Engineer: What are the target and the starting design?

The target is a DUF6908 domain-containing protein from Halobacteria: MKLEAVQQILEEEGTSIEEMEVNESYSYDGGEAFNDLSIEKVYDNVLSVEQHYTQRMDRMSDPEVRFDVSDPDNWMPIEYRQDPGLYRRDEEDGLEMDDFLKTWDKNLQNQFPAEEVTGGDER

The starting design is a minibinder of 91 residues: NESKLSDDERFMKYYIINPIVRRAVEESGGDLDSILEKVAEDVKKSPELFDSAVEYFAAMEEHDSGVEFSPEEREKLKDEIYEKLKKLVNQ

Predicted structure:
Amino acid sequence: MKLEAVQQILEEEGTSIEEMEVNESYSYDGGEAFNDLSIEKVYDNVLSVEQHYTQRMDRMSDPEVRFDVSDPDNWMPIEYRQDPGLYRRDEEDGLEMDDFLKTWDKNLQNQFPAEEVTGGDER
Amino acid sequence: NESKLSDDERFMKYYIINPIVRRAVEESGGDLDSILEKVAEDVKKSPELFDSAVEYFAAMEEHDSGVEFSPEEREKLKDEIYEKLKKLVNQ
């Protein structure tokens, strides 16, 4: 399992999970219709994919999923955050969330088509 | 153990309910009863969202208050939201 929306974005940016440096990030504005998308290599084998919005000046995850990407063709979800108040983590066995990830990936491909959004902020 | 949700089910339900509640807040101007009326319209169509709507709404109220509630305050708020939403969904 992997998020094809994210894979396609990274390919259009001319990079890959393996080529990304720690803390390297890509951000995409969702406009008024969609939450913003952020993709970040948070440490060596962990990729963060987050949609977020602002509520009372707080950045709110809706959601954030962190993946163990030691195998870049098989991402293991290890952390899930949906603000406010929902958080799950399992770094040993991963989270069982395949149906959610399939739905989210479909939505991300519709909201952030790679060929339309590339050129995002790397910082 | 019939009432327990898998992580996959819980994440899906929260992902679905979040924009519903956010839109209801925007349209109602923050009046609790008006927000719940709009949320109830969507929960009637998808009754499986009922518990998630109660949990998420309570979490959002705590967040917007700017303070951390005690466990007793959280349960009282959830019970209040539950009863109001139940009445609205069942009319």
């Amino acid at each position: 399992m992997k998020l094809e929306a994210v894979q396609q974005i990274l390919e259009e940016e001319g990079t890959s999970i393996e080529e990304m440096e720690v803390n390297e990030s890509y951000s995409y504005d969702g406009g008024e219709a969609f939450n913003d998308l952020s993709i970040e290599k948070v440490y060596d084998n962990v990729l963060s994919v987050e949609q977020h919005y602002t509520q009372r000046m707080d950045r709110m995850s809706d959601p954030e999923v962190r993946f163990d990407v030691s195998d870049p063709d098989n991402w293991m979800p290890i952390e899930y955050r949906q603000d406010p108040g929902l958080y799950r983590r399992d770094e040993e066995d991963g989270l069982e969330m395949d149906d959610f990830l399939k739905t989210w990936d479909k939505n991300l491909q519709n909201q952030f088509p790679a060929e339309e959004v590339t050129g995002g902020d790397e910082r | 153990n019939e009432s327990k949700l898998s992580d996959d089910e819980r994440f899906m339900k929260y992902y679905i309910i979040n924009p519903i509640v956010r839109r209801a807040v925007e349209e109602s101007g923050g009046d609790l009863d008006s927000i719940l009326e709009k949320v109830a319209e969507d929960v009637k169509k998808s009754p499986e969202l009922f518990d998630s709507a109660v949990e998420y709404f309570a979490a959002m109220e705590e967040h917007d208050s700017g303070v951390e509630f005690s466990p007793e305050e959280r349960e009282k708020l959830k019970d209040e939201i539950y009863e109001k939403l139940k009445k609205l969904v069942n009319q």

How do they sit together?

Analyst: All the structures and outcomes here come from prediction, not measurement. The binder uses its first and third helices. On helix 1, Phe11 lies among the target's Tyr80, Leu86, Arg88, Met97 and Phe100, while the binder's Met12 and Tyr15 also meet Phe100. Charged pairs flank this patch: binder Asp7 with target Arg88, and binder Arg22 with target Asp62. On helix 3, Tyr56, Ala59 and His63 gather around the target's Pro84, and Asp64 pairs with the target's Arg56.

Engineer: The first trial changes aspartate 8 to tryptophan, in helix 1. What happens?

Analyst: It is expected to reduce affinity sharply. Asp8 rests against the target's Met97 and Asp99 and hydrogen bonds to the backbone of Asp99 and Phe100, while its own backbone bonds to that of Glu96. With tryptophan, no reliable binding arrangement emerges. Aspartate suits the exposed backbone amides at the start of a helix, a role that a bulky ring probably cannot fill.

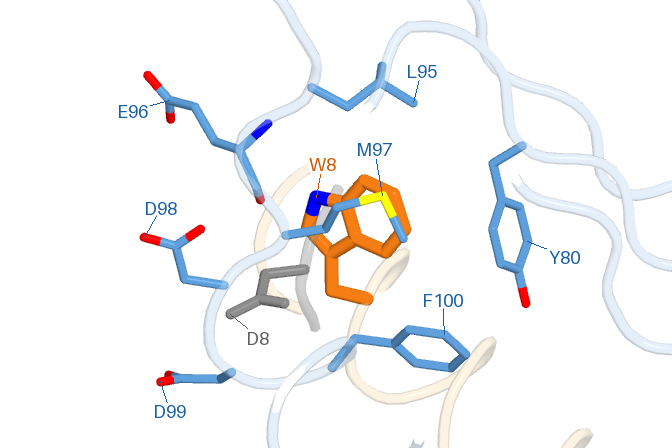
Aspartate 8 to tryptophan, with the old side chain in gray, the new one in orange, and target residues including Glu96, Met97, Asp99 and Phe100 in blue. Throughout, dashed lines are the polar contacts of just the one model drawn; some don't hold up in repeat predictions, and the text doesn't count them.

Engineer: What about asparagine 18 to leucine with arginine 22 to tryptophan, farther along that helix?

Analyst: That pair is expected to reduce affinity greatly. In the parent sequence, Asn18 touches the target's Asp62, and Arg22 forms a salt bridge with it, also hydrogen bonding to Asn35 and leaning on Tyr53. The variant cannot be placed with confidence. Two hydrophobic groups probably make poor neighbors for a carboxylate, though their separate effects are unknown.

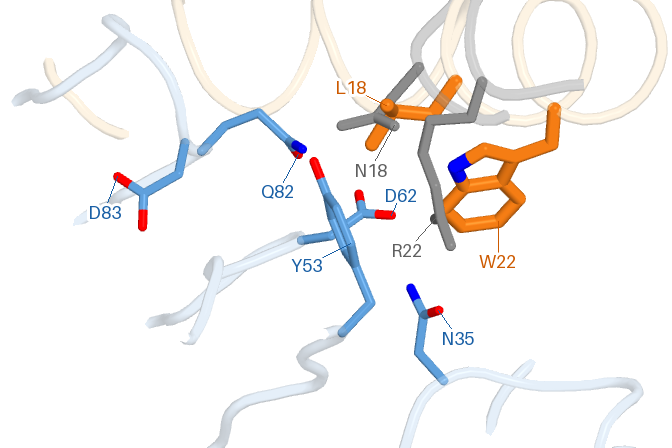
Asparagine 18 to leucine and arginine 22 to tryptophan, overlaid on the parent's pose near target Asn35, Tyr53 and Asp62.

Engineer: And tyrosine 14 to leucine, also in helix 1?

Analyst: This mutation is expected to reduce affinity. Tyr14 lies against the target's Gln82 and Leu86, whereas the leucine variant has no dependable pose. A flat ring or a polar group may fit beside the glutamine better than a branched hydrocarbon does.

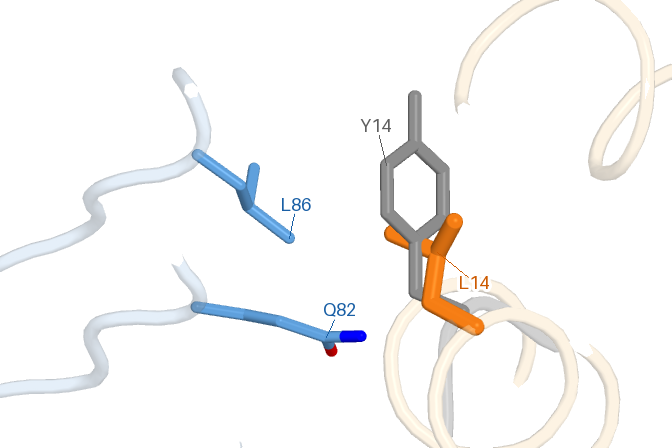
Tyrosine 14 to leucine, beside target Gln82 and Leu86.

Engineer: How does aspartate 8 to histidine fare?

Analyst: It is expected to reduce affinity, and the binder's placement is uncertain. Histidine removes the negative charge near the target's Asp99, but presumably cannot reproduce aspartate's hydrogen bonds to the target backbone.

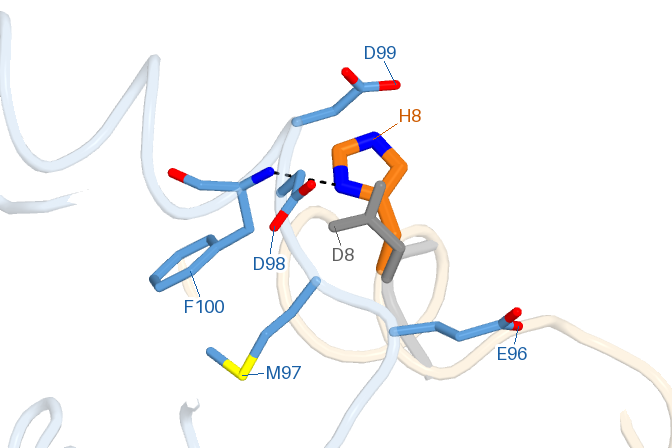
Aspartate 8 to histidine, beside the target stretch from Glu96 to Phe100.

Engineer: What does arginine 22 to glutamate do?

Analyst: The charge reversal is expected to reduce affinity. There is no trustworthy pose to inspect, but the likely cause is that an acid now faces the target's Asp62, where arginine supplies a salt bridge.

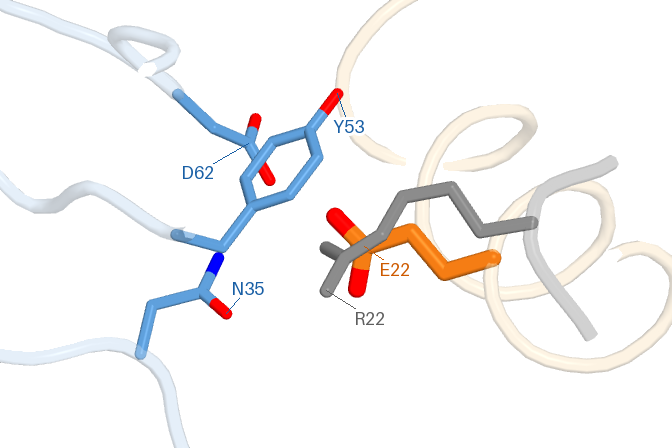
Arginine 22 to glutamate, with target Asn35, Tyr53 and Asp62.

Engineer: And arginine 22 to phenylalanine, together with aspartate 64 to serine in helix 3?

Analyst: Together they are expected to reduce affinity substantially. Neither new residue can form the old salt bridges, to the target's Asp62 and Arg56 respectively, and no convincing complex is predicted. The trial does not separate the two costs. The starting design remains the parent sequence.

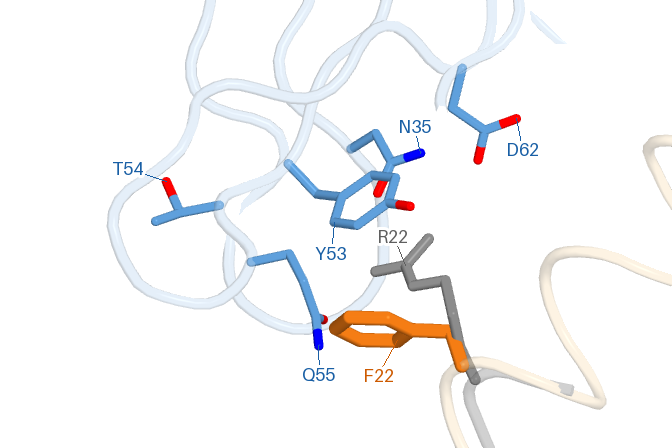
Arginine 22 to phenylalanine, overlaid on the parent's pose near target Asn35, Tyr53 and Asp62.

Engineer: What about asparagine 18 to serine with aspartate 64 to asparagine?

Analyst: This pair is expected to enhance affinity greatly. Where Asn18 only touches the target's Asp62, Ser18 hydrogen bonds to it. Asn64 gives up the salt bridge to the target's Arg56, but still touches that residue, bonds to it through its own backbone and keeps the hydrogen bond to Gln55. Elsewhere, binder Tyr56 gains a hydrogen bond to target Tyr53, and binder Tyr14 trades packing against Gln82 for a backbone hydrogen bond. A small hydroxyl and a neutral amide may let the helices settle better, though neither can be credited alone. Both enter the parent sequence.

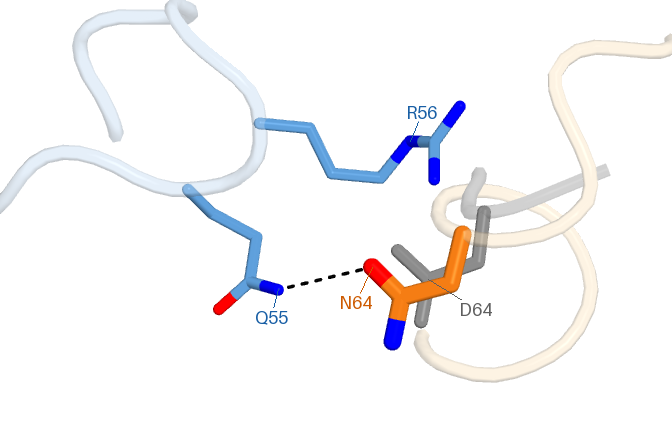
Aspartate 64 to asparagine, beside target Gln55 and Arg56.

Engineer: How does alanine 59 to valine, in helix 3, compare with that parent?

Analyst: It is expected to reduce affinity. Valine touches the target's Pro84 as alanine does, but binder Tyr56 loses its contacts with Tyr53 and Pro84, and binder His63 no longer rests against Asp58. The extra bulk seems to nudge the neighbors away from the target.

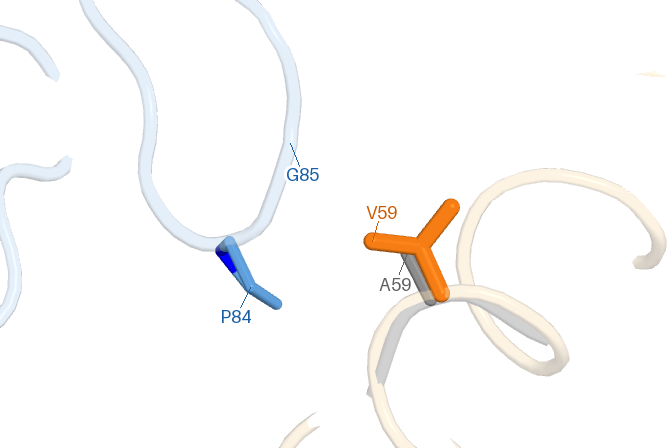
Alanine 59 to valine, next to target Pro84 and Gly85.

Engineer: Back in helix 1, what comes of phenylalanine 11 to valine with tyrosine 15 to glycine?

Analyst: They are expected to reduce affinity severely. Phe11 fills the main hydrophobic patch, while Tyr15 lies against the target's Pro63, Phe100 and Trp104 and hydrogen bonds to Asn107. Without the two rings, the binder finds no clear position, probably because so much buried surface is gone. Glycine may also weaken the helix.

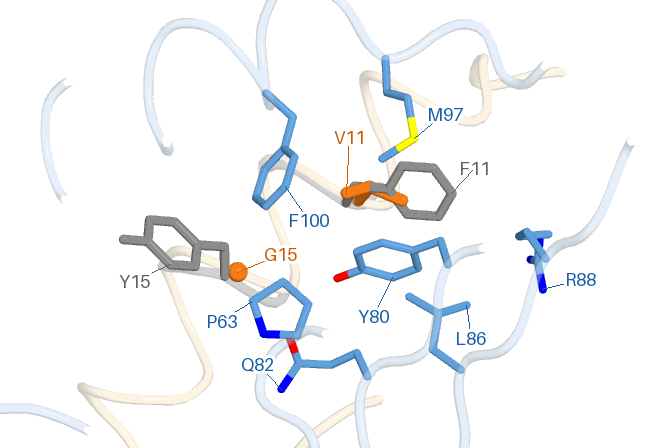
Phenylalanine 11 to valine and tyrosine 15 to glycine, among target residues including Pro63, Tyr80, Met97 and Phe100.

Engineer: And phenylalanine 11 to methionine by itself?

Analyst: That is expected to leave affinity about the same. Methionine loses the target's Leu86 but still reaches Tyr80, Arg88, Met97 and Phe100. Backbone hydrogen bonds from binder Asp8 and Tyr14 drop out, as does the contact between binder Tyr15 and target Pro63. Meanwhile, Tyr14 settles against Gln82, and binder Tyr56 bonds to the backbone of target Asp83. A long, flexible hydrophobic chain can apparently stand in for the ring. The parent sequence keeps Phe11.

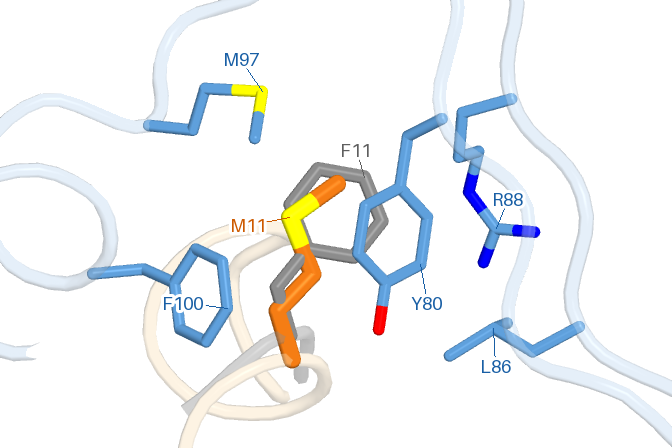
Phenylalanine 11 to methionine, with target Tyr80, Leu86, Arg88, Met97 and Phe100.

Engineer: What about glutamate 2 to leucine, in a loop, with histidine 63 to tyrosine in helix 3?

Analyst: The combination is expected to enhance affinity. Tyr63 keeps histidine's contacts with the target's Asp58, Met60 and Pro84, including the hydrogen bond to Asp58. It also reaches Gln55 and Arg56 and bonds to the backbone of Gln55. Some neighboring contacts go, including the bond from binder Tyr56 to target Tyr53. Position 2 has no lasting contact with the target either way, so tyrosine's longer reach is the likelier explanation, although it is not tested alone. Both mutations are carried forward.

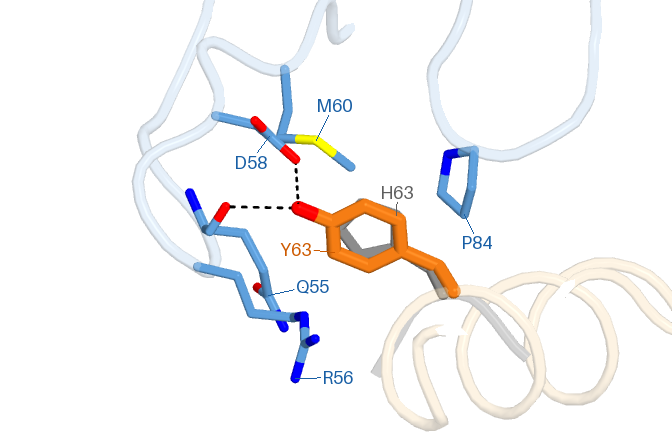
Histidine 63 to tyrosine, with target Gln55, Arg56, Asp58, Met60 and Pro84.

Engineer: How do serine 18 to histidine and asparagine 64 to glutamate fare together?

Analyst: They are expected to reduce affinity markedly. In the parent sequence, Ser18 now hydrogen bonds to the target's Asp62 and Gln82, and Asn64 to Gln55 and Arg56. The variant yields no reliable pose. Both replacements are larger and may overfill these polar sites, but either could be responsible.

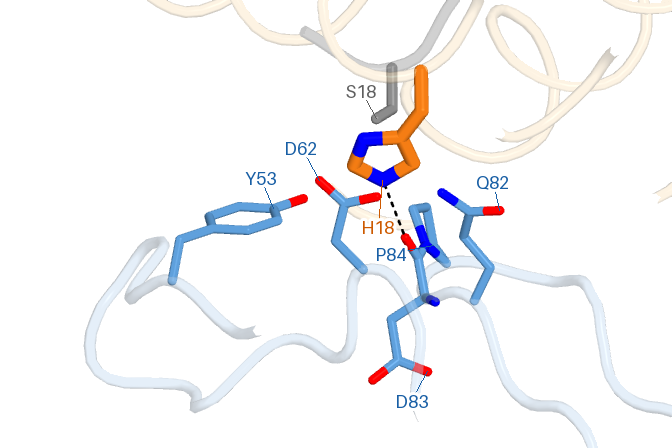
Serine 18 to histidine, near target Tyr53, Asp62 and Gln82.

Engineer: And phenylalanine 11 to tyrosine with arginine 22 to aspartate?

Analyst: This variant is expected to reduce affinity greatly. Asp22 loses arginine's contacts with the target's Asn35 and Tyr53 and puts a negative charge beside Asp62. Tyr11 stays in the hydrophobic patch but loses Leu86 and Leu95. Repulsion at position 22 would fit the earlier glutamate result, though the added hydroxyl may have a cost too.

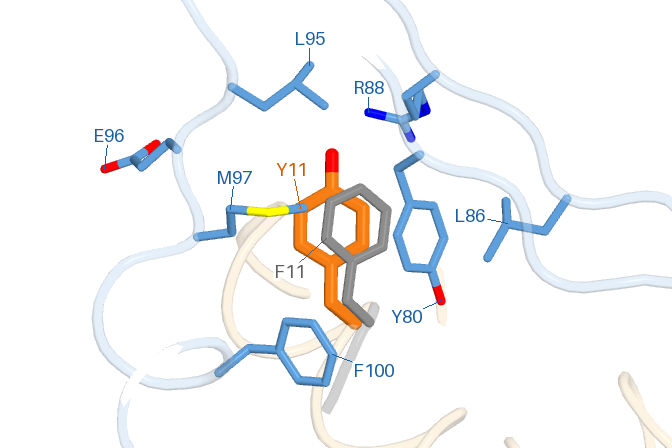
Phenylalanine 11 to tyrosine, among target residues including Tyr80, Leu86, Leu95 and Phe100.

Engineer: What happens with phenylalanine 11 to histidine plus asparagine 64 to aspartate?

Analyst: These are expected to reduce affinity sharply. His11 keeps the target's Tyr80, Met97 and Phe100 but loses Leu86, Arg88 and Leu95. Asp64 recovers the salt bridge with target Arg56 while losing the hydrogen bond to Gln55. A smaller, polar ring probably suits the patch poorly, but each mutation's share is unknown.

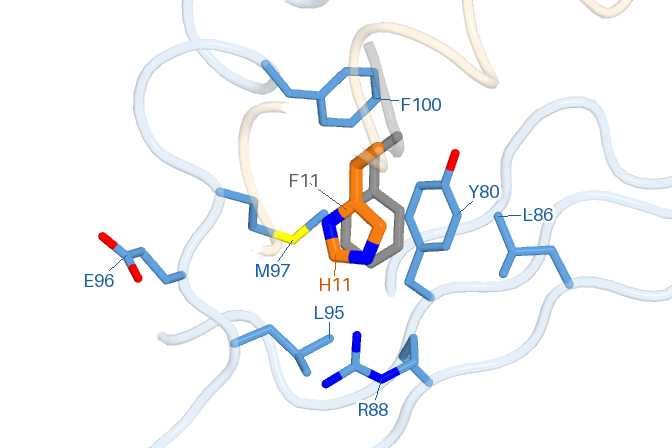
Phenylalanine 11 to histidine, among target residues including Tyr80, Arg88, Met97 and Phe100.

Engineer: What about serine 46 to valine, in a loop, with tyrosine 63 to arginine?

Analyst: The pair is expected to reduce affinity by a wide margin. Neither residue at position 46 engages the target consistently. Arg63 forms a salt bridge with the target's Asp58 and still touches Met60 and Pro84, but loses Gln55 and Arg56, and binder Asn64 loses its bonds to those two as well. The new charge pair seems a poor trade for that network, although valine could also affect the binder's fold.

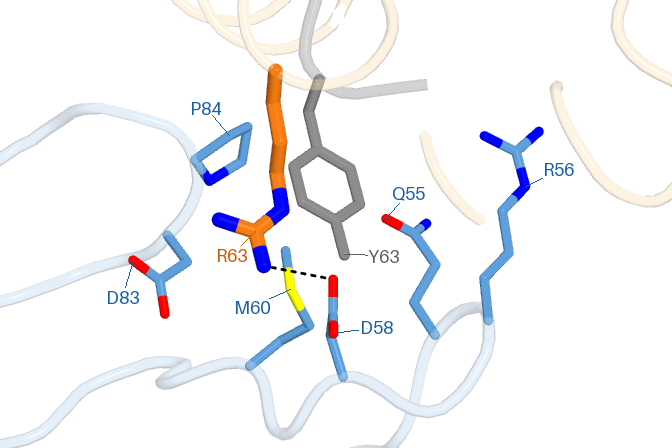
Tyrosine 63 to arginine, near target Gln55, Arg56, Asp58, Met60 and Pro84.

Engineer: And tyrosine 14 to histidine?

Analyst: It is expected to enhance affinity. His14 keeps the contact with the target's Leu86 and the backbone hydrogen bond to Gln82, and its side chain now bonds to Gln82 instead of simply lying against it. Binder Met12 also gains contact with target Asp99, and the binder's own Met60 with Gln55. A compact polar ring seems to suit this site, offering a bond that leucine cannot. The mutation joins the parent sequence.

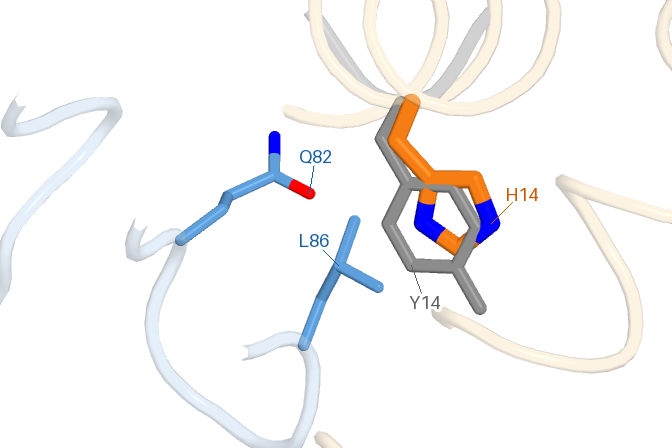
Tyrosine 14 to histidine, beside target Gln82 and Leu86.

Engineer: Which design comes out best overall?

Analyst: The one combining glutamate 2 to leucine, tyrosine 14 to histidine, asparagine 18 to serine, histidine 63 to tyrosine and aspartate 64 to asparagine. Together they are expected to enhance affinity greatly over the starting design, and the interface is predicted with confidence.

Its sequence is: NLSKLSDDERFMKHYIISPIVRRAVEESGGDLDSILEKVAEDVKKSPELFDSAVEYFAAMEEYNSGVEFSPEEREKLKDEIYEKLKKLVNQ

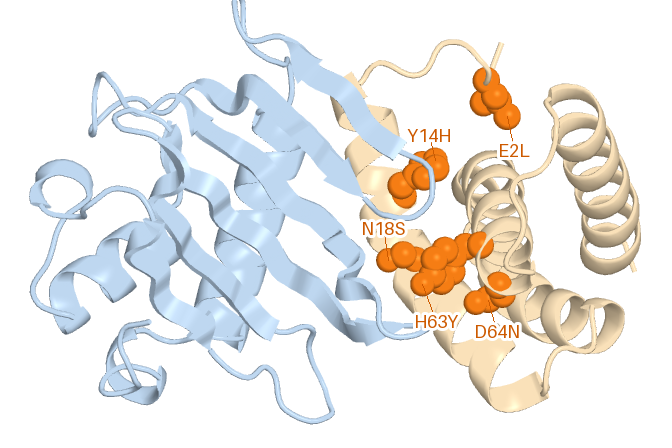
The whole final complex, with the target in pale blue, the binder in pale orange and the side chains that differ from the start as orange spheres.

Engineer: So what does this target want from a binder?

Analyst: On helix 1, the predictions favor a large hydrophobic residue at position 11, phenylalanine or methionine, with Met12 and Tyr15 beside it on the target's Phe100. Around that core they favor matched polar groups: aspartate at 8 for the target's exposed backbone, histidine at 14 for Gln82, and serine at 18 with arginine at 22 for Asp62. On helix 3, they favor a small alanine at 59 against the target's Pro84, tyrosine at 63 reaching Gln55 and Asp58, and asparagine at 64 for Gln55 and Arg56. The preferences at 15, 18, 63 and 64 rest on paired mutations, and Met12 is never varied.

The predictions argue against rings at 8, leucine at 14, acids at 22 and added bulk at 59. Less directly, they disfavor small or polar residues at 11 and large ones at 18. They also caution against adding a salt bridge at 63 or 64 at the expense of the surrounding hydrogen bonds and packing.